# Swapping side chains on a minibinder for a DUF5615 protein

The target was a DUF5615 domain-containing protein from a Sphingobacteriaceae bacterium.

Target sequence: MKFLVDAQLTDLICEVLHKRNHDAIHVKQLPEGDATPDKTIIEVANAENRIVVTKDSDFYYSHIAKGKPNKLLLITTGNIKNNQLLSLLRAYIKFIEVLFRDHNFIELNANGIATRESLI

Starting binder: DEDEKIKEQLIKMLANMIDSYEKGFKLKKILNREELGNFKDTDKLAEEFVSVLRKARKAADGDREKLIESLKKLKKELQ

Computed backbone of the complex, before any changes:
Amino acid sequence: MKFLVDAQLTDLICEVLHKRNHDAIHVKQLPEGDATPDKTIIEVANAENRIVVTKDSDFYYSHIAKGKPNKLLLITTGNIKNNQLLSLLRAYIKFIEVLFRDHNFIELNANGIATRESLI
Amino acid sequence: DEDEKIKEQLIKMLANMIDSYEKGFKLKKILNREELGNFKDTDKLAEEFVSVLRKARKAADGDREKLIESLKKLKKELQ
């Protein structure tokens, strides 16, 4: 699968995803880097068929309302250390992989993974 | 034992997925952290879950209603 990791998240997430043989890029790798507007993040992700990985609920509201981005992994773990986030991601990554084949939205929170059908 | 726990958890996860598909717009928890923490071999749980979903998708041939029907059948076979 292909991923685009938002600026607010550690780019170490890409290493976890690469270890699982996924194509993952961080927003800082884009021409505008961490200043890349949300609209551009969505355009790149949809054009390249990438799952957007973010903490920002604005992406969730746009996904629900407009179907943009087409696929979203929302991180709602709050203020946890990067090592704790990476550990949580490693614990759930295989389940996330298989769920994204049938779902367009997955939430990873401190209590586990959840999903829903897309409105669009 | 661990194999029986995996079977029981897999039945629960399939029930949650079926419920998610039938209820559509509500967020449905699939596997919580406490449940995952009960297993020594979480890789085996994941591989069994992957296996069941691959079988269901193959049987469904891209049809959502057939996917739900196949998940229900596979869940029943585990019981």

Every structure and outcome here was computed rather than measured, so each statement about binding is a prediction from a modeled interface.

## Step 1: F25E

We began in a binder loop, where F25 rested against the target's L119 and made a backbone hydrogen bond to its R116. With glutamate there, predicted affinity was essentially unchanged. E25 held no lasting contact, but the binder's Y21 gained a hydrogen bond to the target's E117, which may have compensated. The starting design remained the parent sequence, our running best.

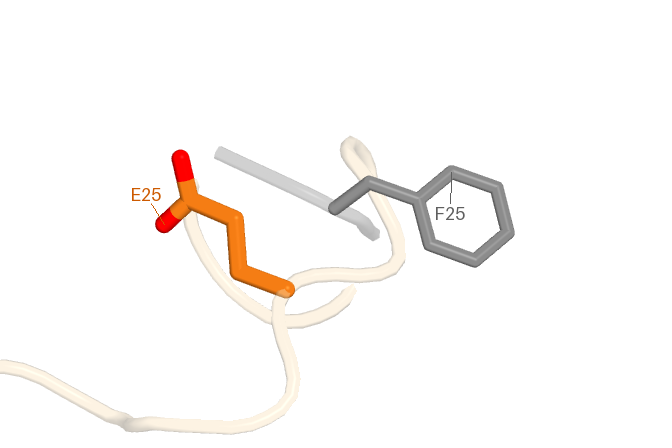
F25E, with the old binder laid onto the new pose and no target residue near enough to draw; close-ups show old side chains in gray, new ones in orange and target residues in blue. Dashes in these pictures mark polar contacts in a single prediction; the text counts only contacts that most of the models share.

## Step 2: L67E

L67, in the binder's fourth helix, only grazed the target's D102. Glutamate was predicted to impair binding severely, and the complex could not be modeled reliably. The new charge may have repelled D102 or disturbed the binder's own core.

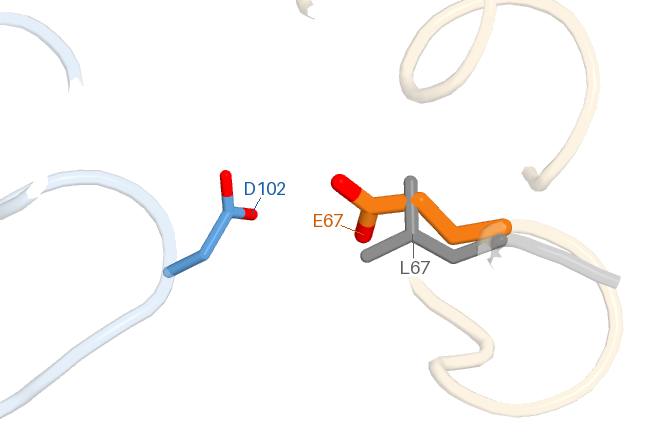
L67E near the target's D102, with the variant laid onto the earlier design's pose.

## Step 3: E47D/R57Q

Both swaps fell in the third helix. E47 had no persistent partner, whereas R57 formed a salt bridge with the target's D102, lay against R101 and hydrogen-bonded to the backbone of V98. The pair ranked worse, with an uncertain pose. Glutamine cannot form a salt bridge, a plausible explanation, though neither swap was tested alone.

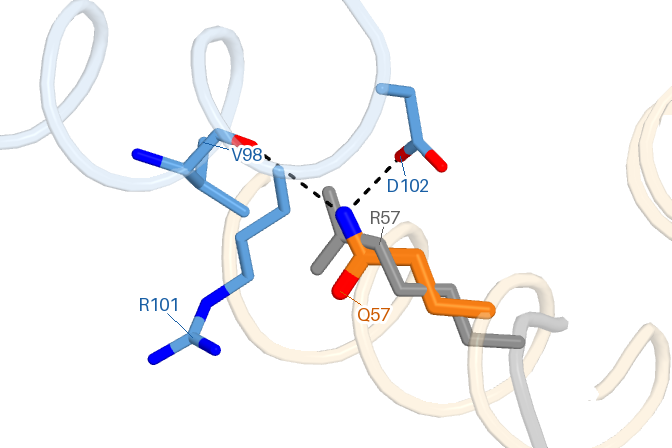
R57Q with the target's V98, R101 and D102.

## Step 4: S20Y/F49Q

S20, in the first helix, brushed the target's T115, R116 and E117, while F49, in the third, covered its F95, V98 and L99. This variant underperformed badly in silico and gave no trustworthy pose. Polar glutamine seemed a poor match for that greasy patch, but the bulky tyrosine could also have contributed.

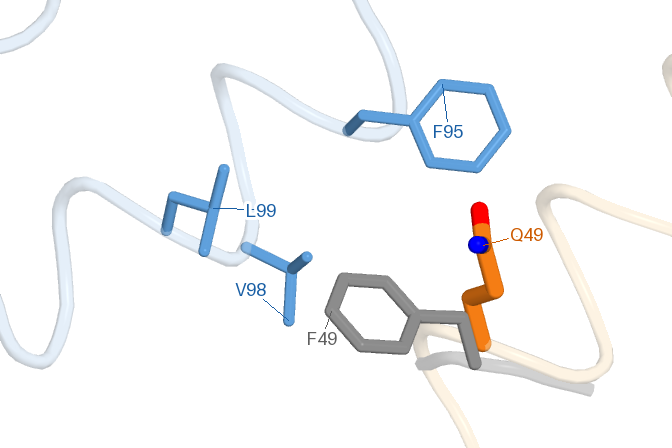
F49Q by the target's F95, V98 and L99, with the variant laid onto the earlier design's pose.

## Step 5: L45G

Also in the third helix, L45 leaned on the target's F95. Glycine was predicted to be harmful, and the binder's placement became doubtful. Removing the side chain probably cost both hydrophobic contact and helix stability.

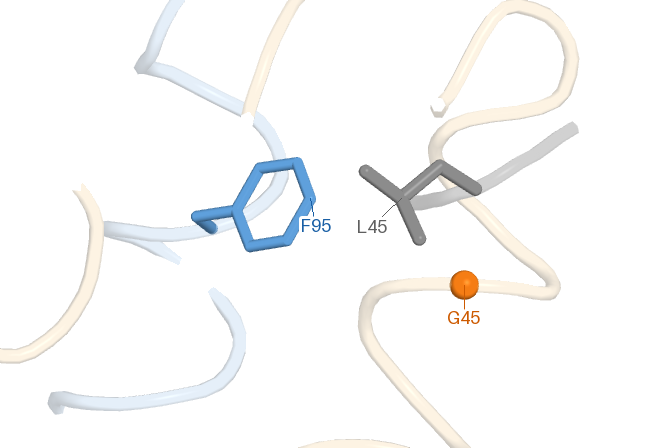
L45G beside the target's F95.

## Step 6: L31P/R33K

L31, on the binder's strand, touched the target's Y92 and F95 and paired its backbone with I113. R33, in the second helix, met the target's L88 and N111. Together the swaps were predicted to be harmless, with no gain, so the parent sequence stayed.

The pose shifted. P31, lacking a backbone NH, lost the I113 pairing but kept F95, and K33 hydrogen-bonded to the target's S87. New contacts from the binder's K26 to the target's R116 and E117 may have offset the losses.

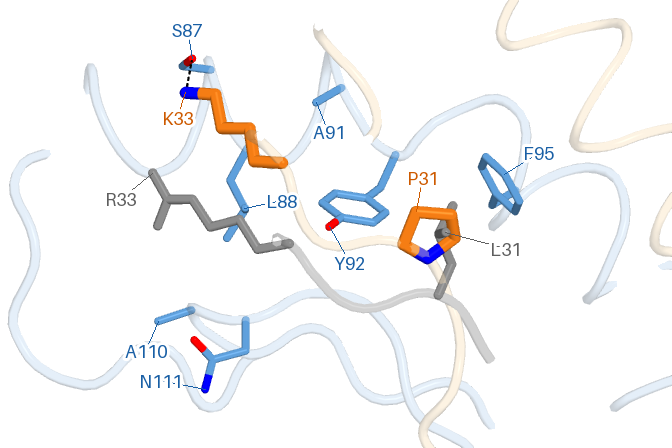
L31P/R33K among the target's S87, L88, A91, Y92, F95, A110 and N111.

## Step 7: S20M/N32T

S20 sat at the fringe of the target's T115, R116 and E117, and N32, on the binder's strand, made a backbone hydrogen bond to the target's Y92. The combination was predicted to improve binding greatly and became the parent sequence.

M20 now nestled against the target's H103, T115 and R116, while T32 preserved the bond to Y92. Long, flexible methionine probably filled space that serine left empty, although the two contributions were never separated.

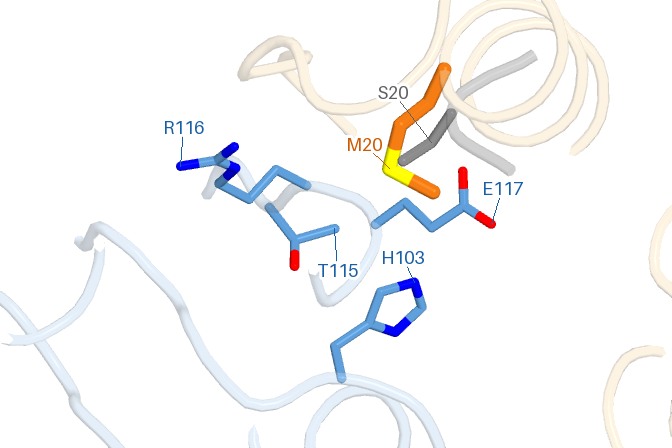
S20M with the target's H103, T115, R116 and E117.

## Step 8: R57K

In the new parent sequence, R57 still lay against the target's D102 and formed a salt bridge with it. With lysine, predicted affinity was far lower. K57 touched the target's I120 instead, and the binder's M20 and Y21 lost hold of the target's H103. Positive charge alone apparently did not suffice; arginine's reach and broad hydrogen-bonding tip may have mattered.

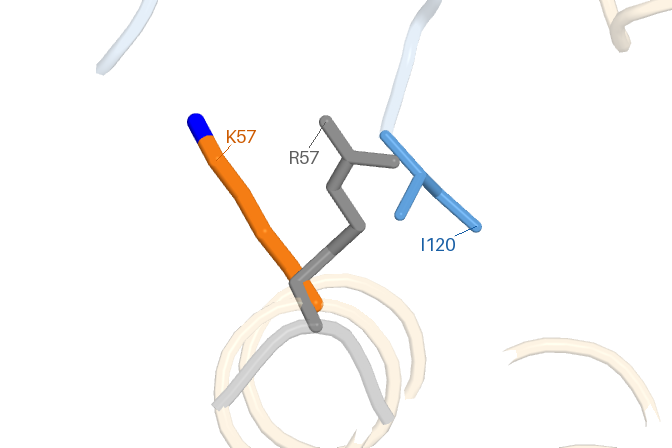
R57K and the target's I120, with the old binder laid onto the new pose.

## Step 9: M13E

M13 reached from the first helix to the target's F95. The glutamate variant ranked much worse and had no dependable pose. Burying a carboxylate against an aromatic ring, with no countercharge, was likely costly.

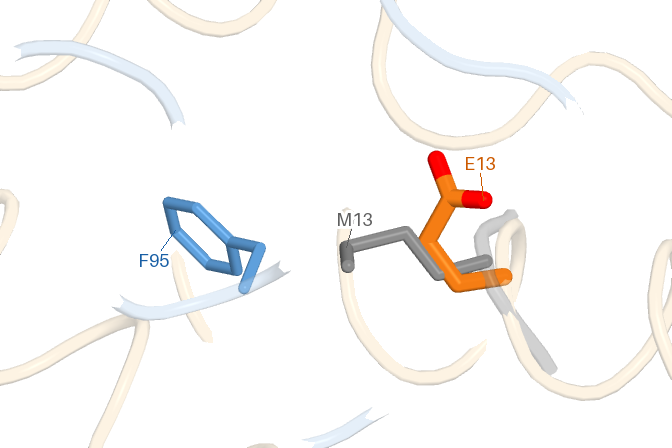
M13E next to the target's F95.

## Step 10: K26W

The loop residue K26 skimmed the target's T115 and R116. Tryptophan underperformed in silico. W26 did settle against R116 and pair its backbone with the target's E117, but the binder's M13 lost the target's F95, and M20 lost H103 and T115. The local gain seemingly came at the first helix's expense.

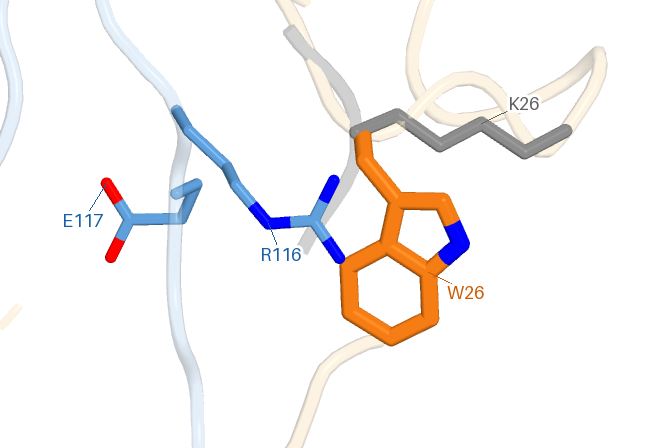
K26W with the target's R116 and E117.

## Step 11: Y21F

Y21, in the first helix, hydrogen-bonded to the target's H103 and rested on E117. Removing its hydroxyl was predicted to be very harmful. F21 contacted the target's I120 instead, and the binder's M20 slipped off H103 and R116. That hydroxyl may have helped hold the helix in position.

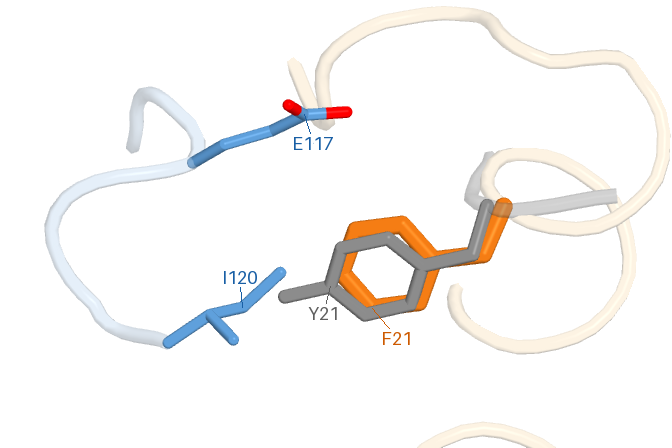
Y21F near the target's E117 and I120, with the old binder laid onto the new pose.

## Step 12: F25V/A46R

The loop's F25 now spanned the target's E117, S118 and L119, and A46, in the third helix, sat against its K94 and F95. Predicted affinity dropped sharply, and no reliable pose emerged. Arginine could have crowded F95 and repelled K94. F25 had been replaceable in the starting design, which cast suspicion on A46R without settling the matter.

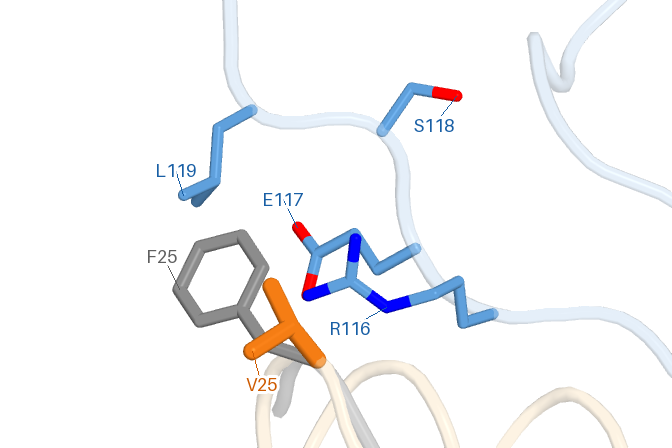
F25V with the target's R116, E117, S118 and L119.

## Step 13: L27E

Further along the loop, L27 tucked against the target's F105, A114 and T115. Glutamate ranked far worse, leaving the binder's position unresolved. This largely nonpolar site, with the target's acidic E107 nearby, probably disfavored a negative charge.

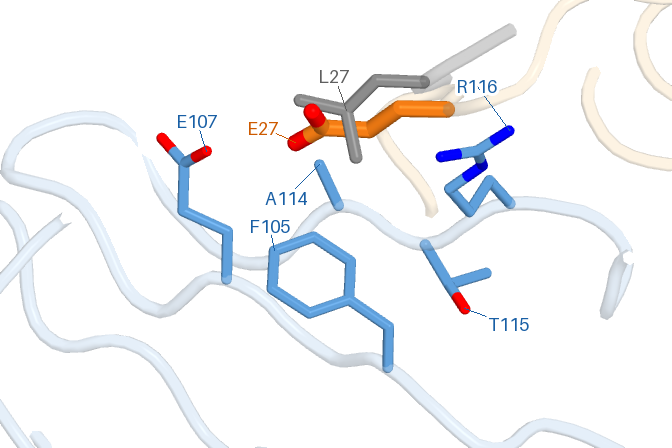
L27E by the target's F105, E107, A114, T115 and R116, with the variant laid onto the earlier design's pose.

## Step 14: R33I

R33 touched the target's L88 and N111, hydrogen-bonded to the backbone of A110, and used its own backbone to bond with Y92 and N111. Isoleucine outperformed it in silico and joined M20 and T32 in the parent sequence.

I33 gave up the A110 bond, kept the others and added packing against Y92. A compact hydrophobic side chain evidently suited the surface of L88 and Y92 better than a long charged one.

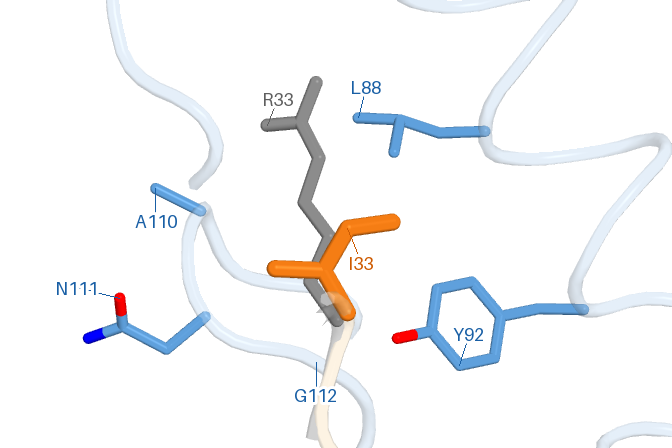
R33I among the target's L88, Y92, A110, N111 and G112.

## Step 15: I30V

On the binder's strand, I30 paired with the backbone of the target's I113 and leaned on T115. Trimming it to valine was predicted to impair binding strongly. Yet V30 kept both interactions and added packing on the target's L99 and I113. Despite small losses elsewhere, the contacts did not explain so large a drop.

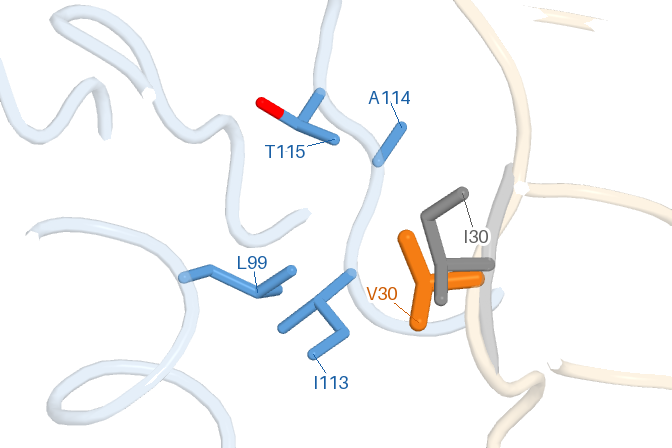
I30V with the target's L99, I113, A114 and T115.

## Step 16: K26P/L31I

The loop's K26 had only glancing contact with the target, whereas the strand's L31 fitted against its Y92, F95 and I113 and paired with the I113 backbone. This pair of swaps ranked much worse.

The pose moved: P26 had no steady partner, I31 scarcely reached the target, and the binder's M17 and M20 lost contacts. Either a stiffened loop or isoleucine's branching near the backbone could have been responsible.

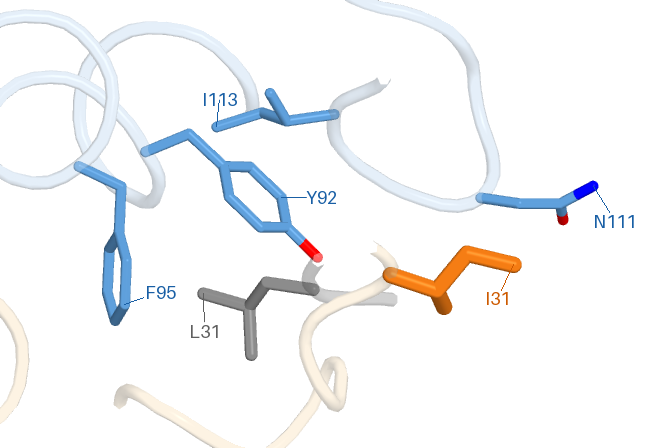
L31I near the target's Y92, F95, N111 and I113.

## Step 17: L27F/R64K

L27 occupied its site on the target's F105, A114 and T115, while R64, in the fourth helix, formed a salt bridge with the target's E117. Predicted affinity was much lower for the double swap. K64 retained the salt bridge, but F27 held only F105, and the binder's F25 came away from the target's E117 and S118. The larger ring may have displaced the loop.

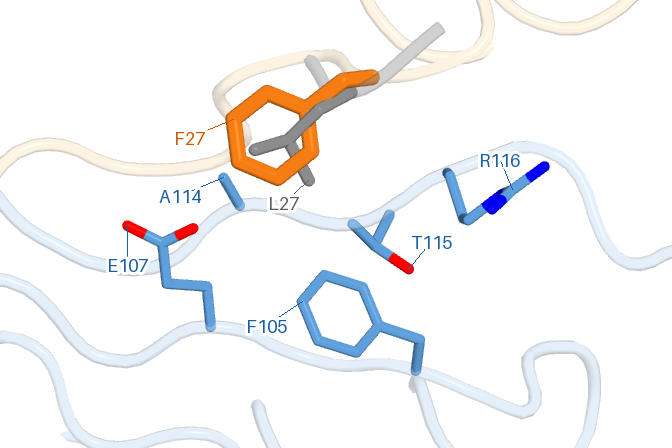
L27F with the target's F105, E107, A114, T115 and R116.

## Step 18: L27F

Here the same leucine, seated on the target's F105, A114 and T115, was swapped on its own. The variant underperformed by a wide margin in silico, so R64K was not needed for a large loss. F27 touched the target's F105, E107 and A114 but not T115, and the binder's F25 again lost E117 and S118. The site appeared to select for shape as well as hydrophobicity.

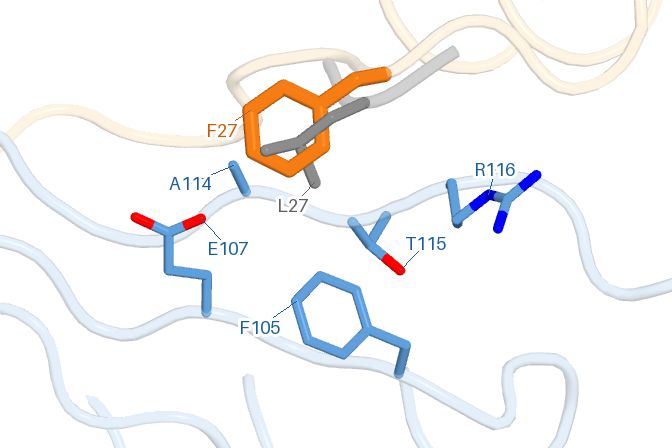
L27F alone, with the target's F105, E107, A114, T115 and R116.

## Step 19: L36K

L36, in the second helix, covered the target's A91, Y92 and F95. Lysine was predicted to be highly harmful. K36 kept A91 and Y92 but lost F95, and the binder's I33 left the target's L88. Lysine's hydrocarbon stem probably mimicked leucine in part, while its charged tip fitted this nonpolar patch poorly.

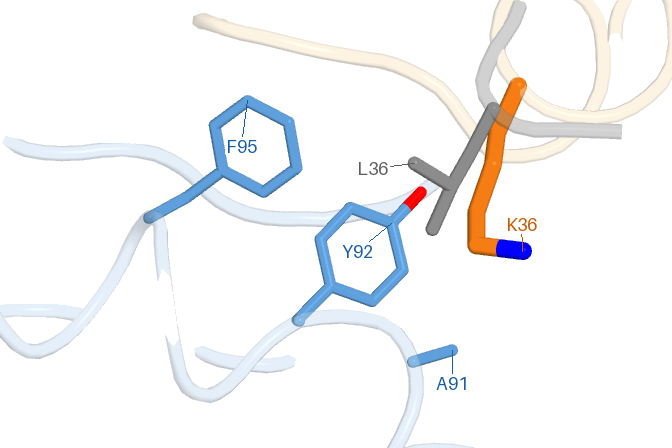
L36K against the target's A91, Y92 and F95.

## The resulting design: S20M/N32T/R33I

The best design overall came from step 14. It ranked far better than the start, and its interface was modeled with confidence.

Final binder: DEDEKIKEQLIKMLANMIDMYEKGFKLKKILTIEELGNFKDTDKLAEEFVSVLRKARKAADGDREKLIESLKKLKKELQ

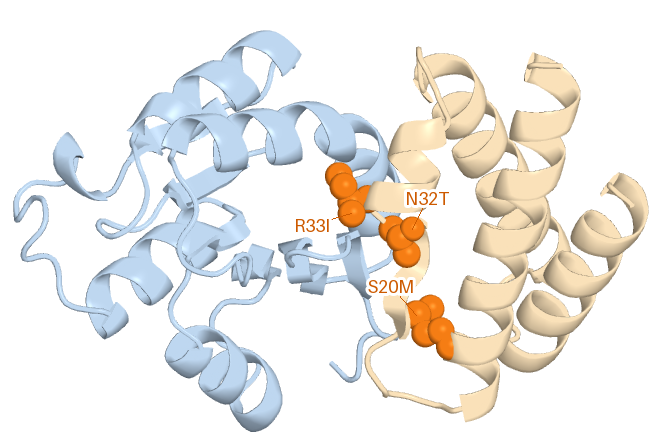
The whole final complex, with the target in pale blue, the binder in pale orange and side chains that differ from the start as orange spheres.

## What this target wants from a binder

The predictions favored hydrophobic cover for the target's helical face, from L88 through Y92 and F95 to V98 and L99. The binder's M13, M17, L31, I33, L36, L45, A46 and F49 supplied it. Isoleucine was preferred to arginine at position 33, while charge at 13 or 36 and glycine at 45 were disfavored.

Along the target's I113 to T115, the best model paired backbones through the binder's K28, I30 and L31. Fit looked exacting nearby: position 27 favored leucine over glutamate or phenylalanine, and position 30 favored isoleucine over valine. Methionine at binder position 20, introduced together with T32, added packing against the target's H103, T115 and R116.

Among polar contacts, the predictions favored tyrosine at binder position 21 for the target's H103 and arginine at 57 for its D102. Salt bridges from the binder's D43 and R64 to the target's K94 and E117 were also present, though their value was never isolated.

The computed results argued against tryptophan at binder position 26 and glutamate at 67, and against assuming that a conservative swap is safe. They favored filling space and matching nonpolar surfaces while leaving the established contacts in place.